The target was a putative secreted Zn-dependent protease from Hoeflea.

Target sequence: MMIRLRPLCCLFLLLAGCTTGKPGTTNRPYTVYAENPAGFSRSVRARGPRGGRAFGLVEITFHPDYDLVPETKGCTTKTRSVGLELVIVLPKWREGKPVPQSVKRRWMRFRRTVTAHEDSHIRIAKNYAEKMRRSIASLRSGKSCGDLSNRIRTRITELKRQHISAHQRFDNREKMRLKTLL

Starting minibinder sequence: LEALRRLLGQDVRARPPPDGVFVLADQADGSAIRYFVFRDPSGELRIRVNDPILNQRLRFYDLAPD

In silico complex, binder last:
Amino acid sequence: MMIRLRPLCCLFLLLAGCTTGKPGTTNRPYTVYAENPAGFSRSVRARGPRGGRAFGLVEITFHPDYDLVPETKGCTTKTRSVGLELVIVLPKWREGKPVPQSVKRRWMRFRRTVTAHEDSHIRIAKNYAEKMRRSIASLRSGKSCGDLSNRIRTRITELKRQHISAHQRFDNREKMRLKTLL
Amino acid sequence: LEALRRLLGQDVRARPPPDGVFVLADQADGSAIRYFVFRDPSGELRIRVNDPILNQRLRFYDLAPD
Repeated sequence: MMIRLRPLCCLFLLLAGCTTGKPGTTNRPYTVYAENPAGFSRSVRARGPRGGRAFGLVEITFHPDYDLVPETKGCTTKTRSVGLELVIVLPKWREGKPVPQSVKRRWMRFRRTVTAHEDSHIRIAKNYAEKMRRSIASLRSGKSCGDLSNRIRTRITELKRQHISAHQRFDNREKMRLKTLL
Repeated sequence: LEALRRLLGQDVRARPPPDGVFVLADQADGSAIRYFVFRDPSGELRIRVNDPILNQRLRFYDLAPD
């Protein structure tokens, strides 16, 4: 394998202007309002994420950060963290005139259920961020820091695949509960 | 740094971070890994890694029933 190593100039990095998200949570709610139960379903479908085909959305980005430490023969890691960047889309009630109690109760059940579902996705993401951190901490190379960097890339990529599968299994288990929500 | 001084026509104090060098390592698959090679306060060599392929965004929707 041919790997070309190029020193980077600070000017080149500045001109690249790469912007990345940062660990943290961004909330981007969508507005829901109705005067009667039929209007409730229409409001959710008119304004919800994915063109109203979804009740909620969570976006997850992992930010692995670690140092490599060269050794006489090989390489280890130090200063390992895996940050989470979250964007959360949940319904928000538009304040306005009073509505019938039946509409208010339907809204509260919907909001509570969708919020709990998204919280579970966030818990899955936190568990996998910790798995990634532990994996980075345990990996080493008896060859080189380039080899270790590639081993970490391979391991994190596998964990990201498992993370996707965990979300899919959770959504499959929730399918019936969400089916009756509206 | 000399190219920056010539371009701007002034004495520029922007420098590389002390104790370190930014490095780009091209991979066979066309991706790149970014390294910052530096010495820690104890004088030991350290390599901070930024591998952009690991920072991909994932989306998970709560789908409405059919």

All structures were computed rather than measured, so every binding effect reported here is a prediction.

## Mutant 1

With S31Y included, the binder was predicted to underperform the incumbent, the best design so far. Binder Ser31 had hydrogen-bonded to target Arg153, whereas tyrosine made no steady contact, and hydrogen bonds to the backbone of target Tyr66 and Phe62 also disappeared. A small polar side chain probably fitted better beside the arginine.

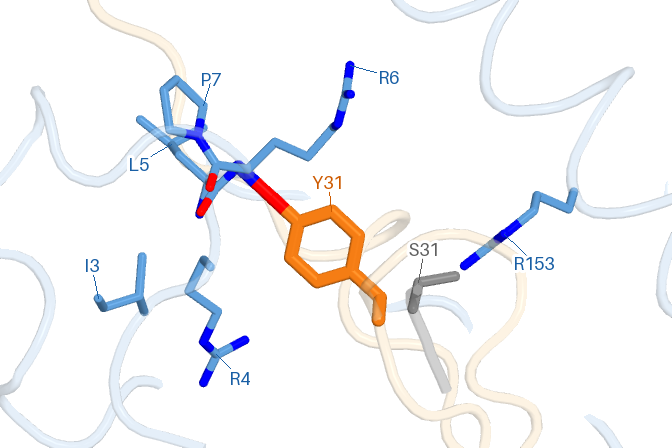
S31Y with target Arg153 and Ile3 to Pro7, showing the old side chain in gray, the new in orange and target residues in blue. Only one of the repeated predictions is pictured each time, with dashes for its possible hydrogen bonds; a bond that most other predictions lack is treated as absent in the text.

## Mutant 2

Against the target, the F60Q variant performed far worse than the incumbent in the prediction. Binder Phe60 had paired its backbone with target Val58 and packed against Val58, Ile60, His163, Ile164 and His167. The mutant could not be docked reliably, suggesting that polar, flexible glutamine could not replace a ring in this largely nonpolar site.

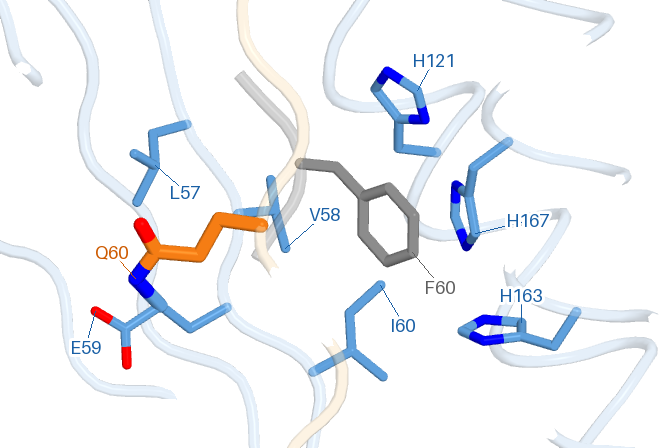
F60Q with target Leu57 to Ile60, His121, His163 and His167.

## Mutant 3

L24E, Q56F and D62F together had a neutral influence on predicted binding. Binder position 24 stayed out of contact, and Phe56 rested on target Lys160. Replacing binder Asp62 removed a negative charge near target Glu118 and Asp171 and added packing on Phe55, Thr113 and Val114, but sacrificed a hydrogen bond to His117. Gains and losses may have cancelled.

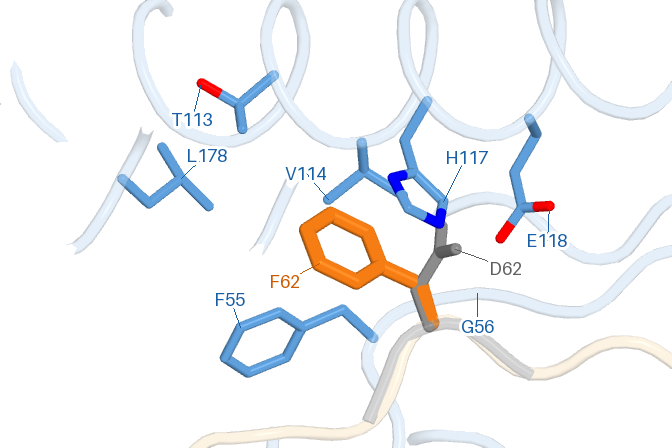
D62F with target Phe55, Gly56, Thr113, Val114, His117 and Glu118.

## Mutant 4

In the models, L24M appeared to be neutral. Neither leucine nor methionine at this binder strand position touched the target consistently.

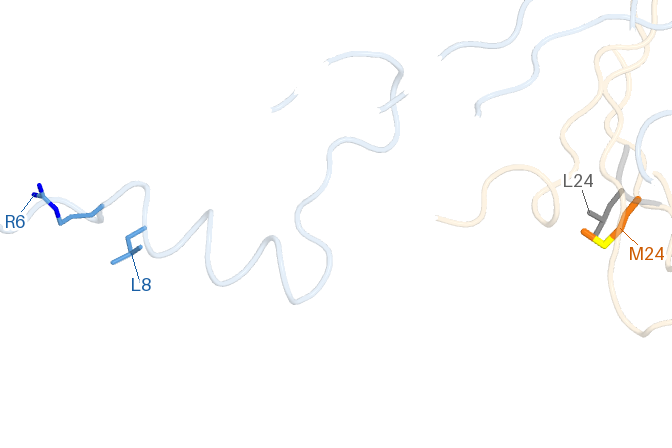
L24M with target Arg6 and Leu8.

## Mutant 5

F22M, D26N and D51S were together expected to weaken the complex greatly. Binder positions 22 and 26 lacked steady target contacts before and after. Binder Asp51 had formed a salt bridge with target Arg153, which the uncharged serine only grazed. That loss was a plausible cause, although it was not tested alone.

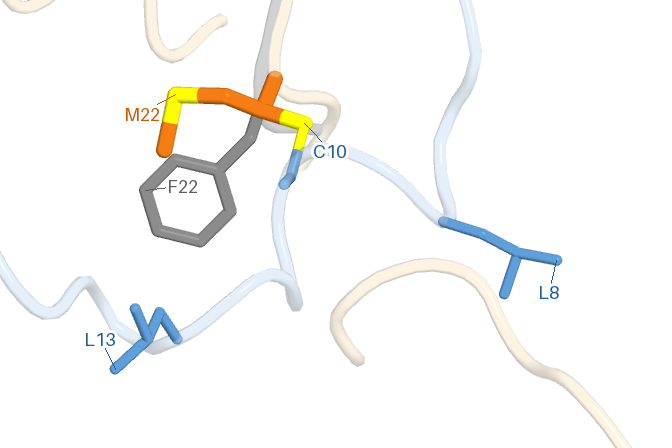
F22M with target Leu8, Cys10 and Leu13.

## Mutant 6

With R48L, V49L and A64D, predicted binding suffered severely, and no dependable pose emerged. Binder Arg48 had formed a salt bridge with target Asp67, Val49 had packed on target Tyr66 and Leu68, and Ala64 had lain against target Phe55. Lost charge pairing, extra bulk or an acid beside an aromatic ring could each have contributed.

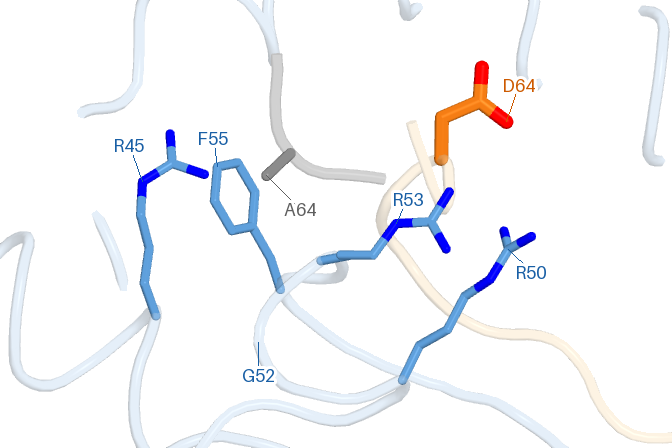
A64D, overlaid on the earlier design's pose, with target Arg45, Arg50, Arg53 and Phe55.

## Mutant 7

Carrying A25W, A28D and Y61W, the binder was predicted to fall behind the incumbent. Binder Trp25 gained packing on target Gly146 and Asn150, while position 28 remained out of contact. Binder Trp61 kept target Leu57 but exchanged the tyrosine's contacts with Arg50 and Ala54 for His121 and His167. Its binder neighbors at 60 and 62 lost some packing, so the larger ring may have disturbed their strand.

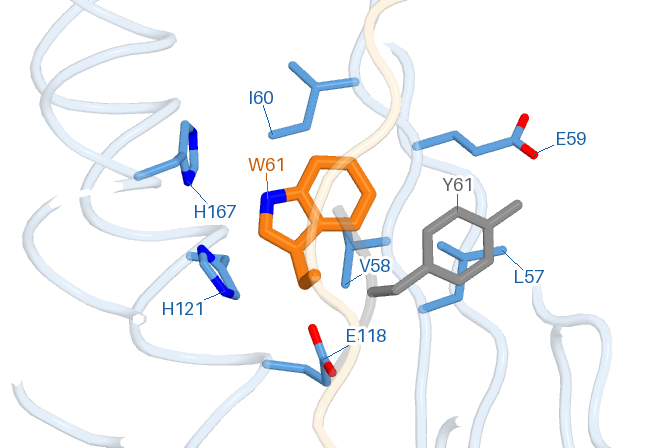
Y61W with target Leu57, Glu118, His121 and His167.

## Mutant 8

The R59E variant performed on par with the incumbent in the prediction, but its pose shifted. Binder Arg59 had formed a salt bridge with target Glu59. The new glutamate instead paired its backbone with target Ile60 and packed on Ile164, roles previously held by binder Leu58, while binder Tyr61 paired with target Val58. The strand apparently slid by one residue, perhaps avoiding charge repulsion.

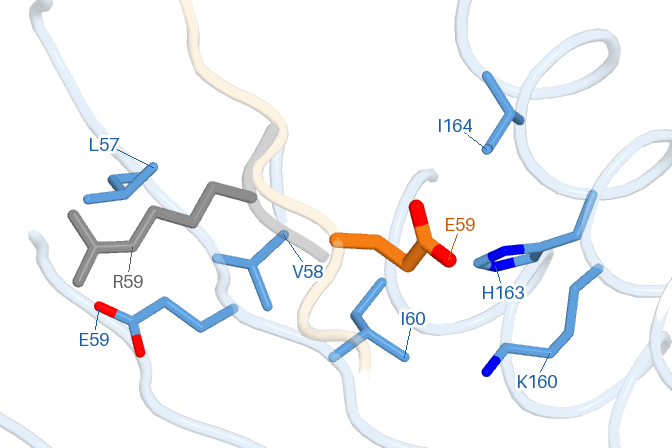
R59E with target Leu57 to Ile60, Lys160, His163 and Ile164.

## Mutant 9

L24V, Q56R and F60Y together neither favored nor disfavored modelled binding. Binder Val24 made no steady contact, and Arg56, like the glutamine before it, only brushed target Thr61 and Lys160. Binder Tyr60 left the phenylalanine's site and packed on target Leu57 and Glu59. The contacts did not explain why this move cost so little.

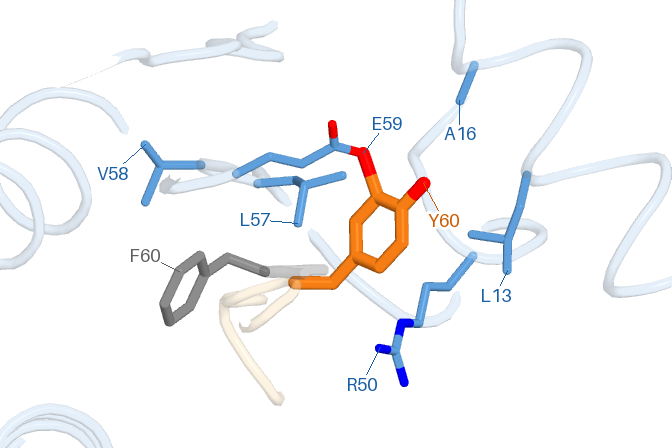
F60Y, with the old binder overlaid on the new pose, beside target Arg50 and Leu57 to Glu59.

## Mutant 10

According to the calculations, R57E appeared to be neutral. Binder Arg57 had formed salt bridges with target Glu59 and Glu85, whereas glutamate packed on Glu59 despite their like charges. These loop salt bridges seemed to contribute little, possibly because water competed for the charged groups.

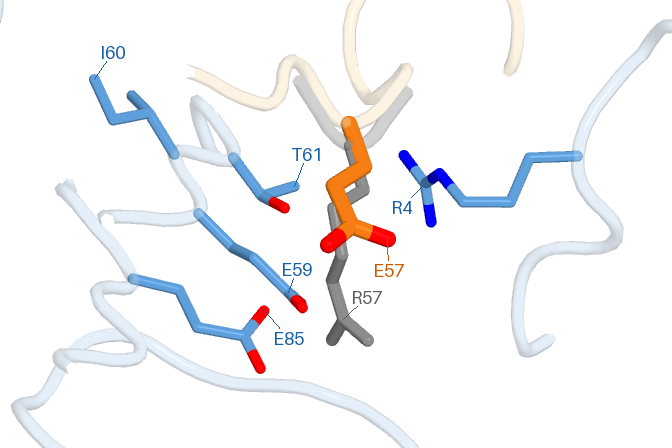
R57E with target Glu59, Ile60, Thr61 and Glu85.

## Mutant 11

A28K, R46F and Y61F were together expected to weaken the complex. Binder Lys28 found no steady partner. Replacing binder Arg46 retained packing on target Lys78 but removed a salt bridge with Asp67 and a hydrogen bond to Thr79, while binder Phe61 kept target Arg50 and Leu57 but lost Ala54. The missing polar contacts offered a likely, though unisolated, explanation.

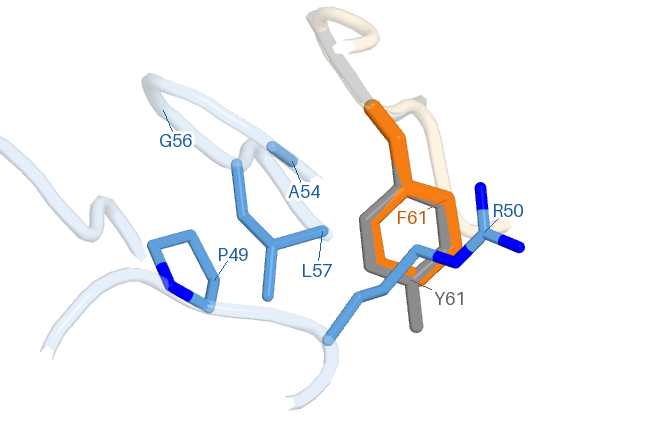
Y61F with target Pro49, Arg50, Ala54 and Leu57.

## Mutant 12

With I47D, L58F and L63V, modelled binding dropped sharply, and the binder could not be placed with confidence. Binder Ile47 had packed on target Leu68 and Cys145, Leu58 on target Ile164, and Leu63 on target Arg50. Aspartate suits neither a strand nor a nonpolar patch, making I47D a reasonable suspect among the three.

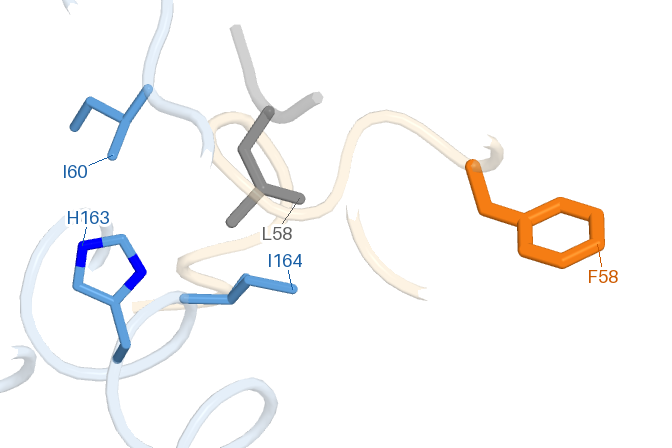
L58F, overlaid on the earlier design's pose, with target Ile60, His163 and Ile164.

## Mutant 13

With L63P included, the binder was predicted to outbind the incumbent. Binder Leu63 had leaned on target Arg50, whereas proline packed against Ala54, Phe55 and Leu178. Its rigid ring may have suited the end of the strand, outweighing a lost backbone hydrogen bond between binder Ala64 and target Arg53. This mutant became the incumbent.

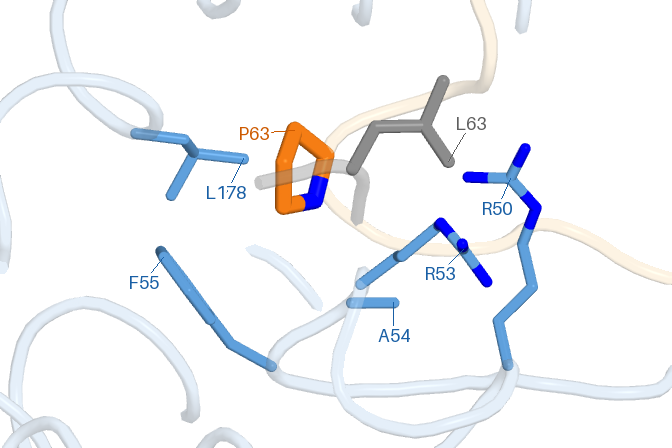
L63P with target Arg50, Ala54, Phe55 and Leu178.

## Mutant 14

The variant combining L58E, D62H and A64I performed better than the L63P incumbent in the prediction. Binder Glu58 kept the leucine's backbone pairing and packing, adding a salt bridge with target Lys160 and a hydrogen bond to His163. Binder His62 removed the aspartate's charge near target Glu118 and Asp171, hydrogen-bonded to Glu118 instead of His117 and His121, and packed more widely, including on Phe55, Leu57 and Val58.

Binder Ala64 had been out of steady contact, but isoleucine restored the backbone bond to target Arg53 and also packed on Arg45, Ala54, Phe55 and Leu182. Better charge matching and fuller packing probably both helped, although no substitution could be credited alone. All three were carried forward with L63P.

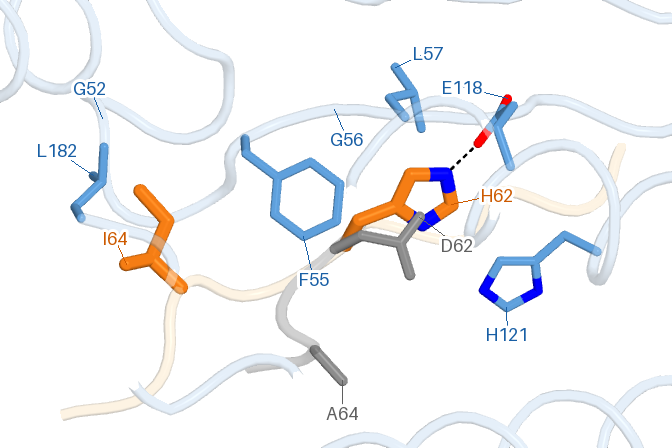
D62H and A64I with target Phe55, Leu57, Glu118, His121 and Leu182.

## Mutant 15

I53V, in a binder loop, had a neutral influence on predicted binding. Valine packed on target Arg153 as isoleucine had, so the extra carbon seemed unnecessary.

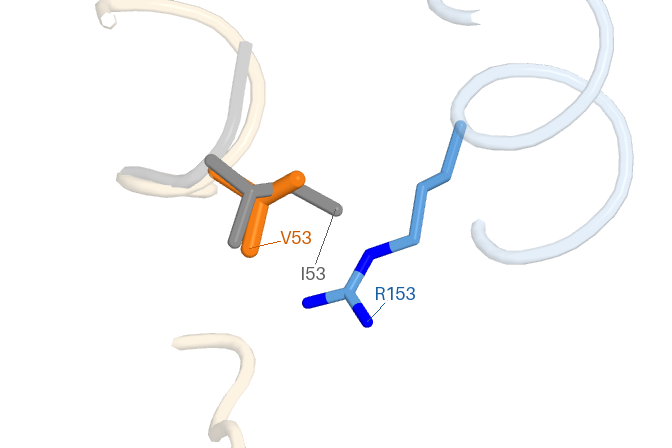
I53V with target Arg153.

## Mutant 16

In the models, F60Y alone appeared to be neutral. This time binder Tyr60 kept the phenylalanine's contacts with target Val58, Ile60, His163, Ile164 and His167. Set against F60Q, the result suggested that the ring mattered and a hydroxyl was tolerated.

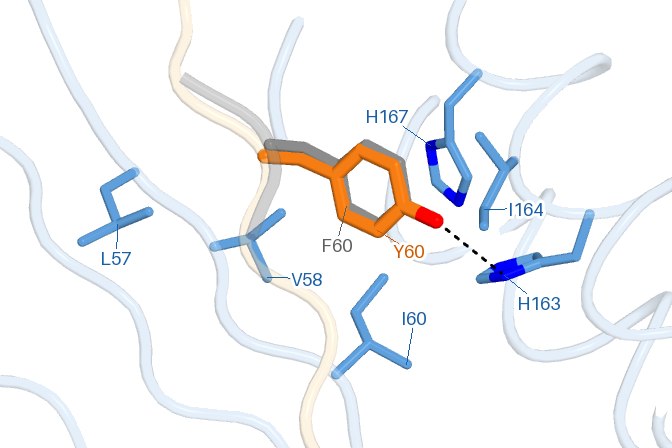
F60Y with target Val58, Ile60, His163, Ile164 and His167.

## Mutant 17

F22D was expected to leave the strength of the complex essentially unchanged. Neither side chain at binder position 22 held a steady target contact, and new contacts between binder Gln10 and target Gly146 brought no evident benefit.

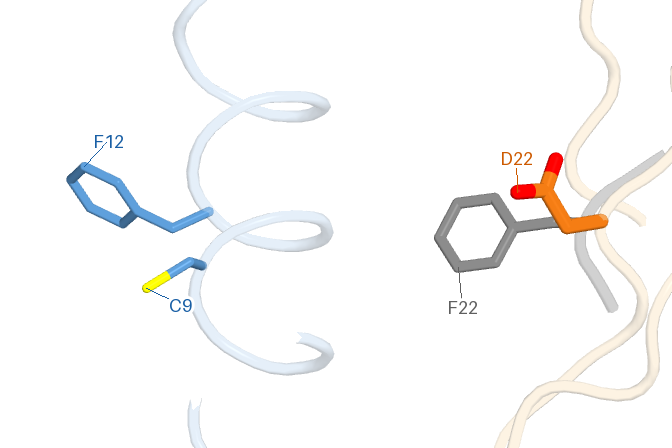
F22D with target Cys9 and Phe12.

## Mutant 18

As for L45E, predicted binding was unaffected. Binder Glu45 packed on target Pro70 as leucine had, probably through the nonpolar part of its side chain.

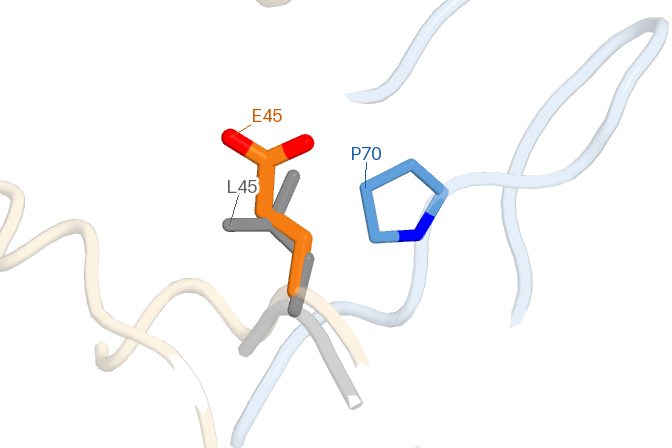
L45E with target Pro70.

## What the predictions favored

The best design was mutant 14, which carried L58E, D62H, L63P and A64I and was predicted to bind better than the start, with a confidently modelled interface.

Final sequence: LEALRRLLGQDVRARPPPDGVFVLADQADGSAIRYFVFRDPSGELRIRVNDPILNQRERFYHPIPD

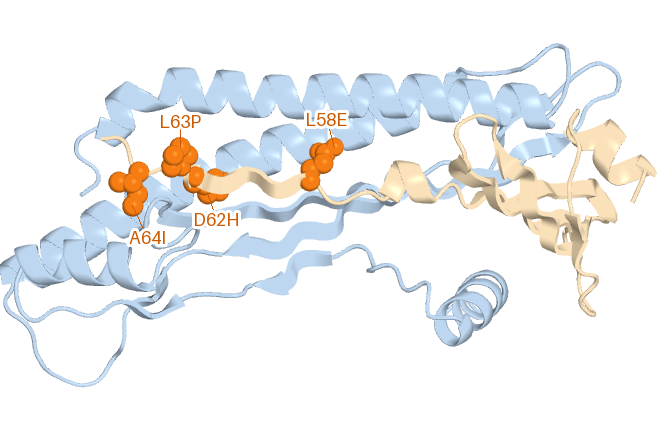
The final complex, with the target in pale blue, the binder in pale orange and side chains that differ from the start as orange spheres.

The predictions favored a binder that paired two strands with the target's backbone: binder positions 47 and 49 with target Leu68 and Tyr66, and positions 58, 60 and 62 with the target stretch from Phe55 to Ile60. Binder position 60 called for an aromatic ring, while proline at 63 helped at the strand's end. Glutamate at 58, histidine at 62 and isoleucine at 64 were favored as a set, matching target Lys160, Glu118 and the surface around Phe55, respectively.

The models also supported a small hydrogen-bonding residue at binder position 31 beside target Arg153. Less directly, they supported keeping an acid at 51 for that same arginine, arginines at 46 and 48 for target Asp67, nonpolar residues at 47 and 49, and tyrosine at 61. Binder positions 22, 24, 45, 53 and 57 tolerated single substitutions. The clearest things to avoid were tyrosine at 31 and glutamine at 60, followed by combinations that removed the salt bridges to target Arg153 or Asp67 or placed aspartate against nonpolar target surface.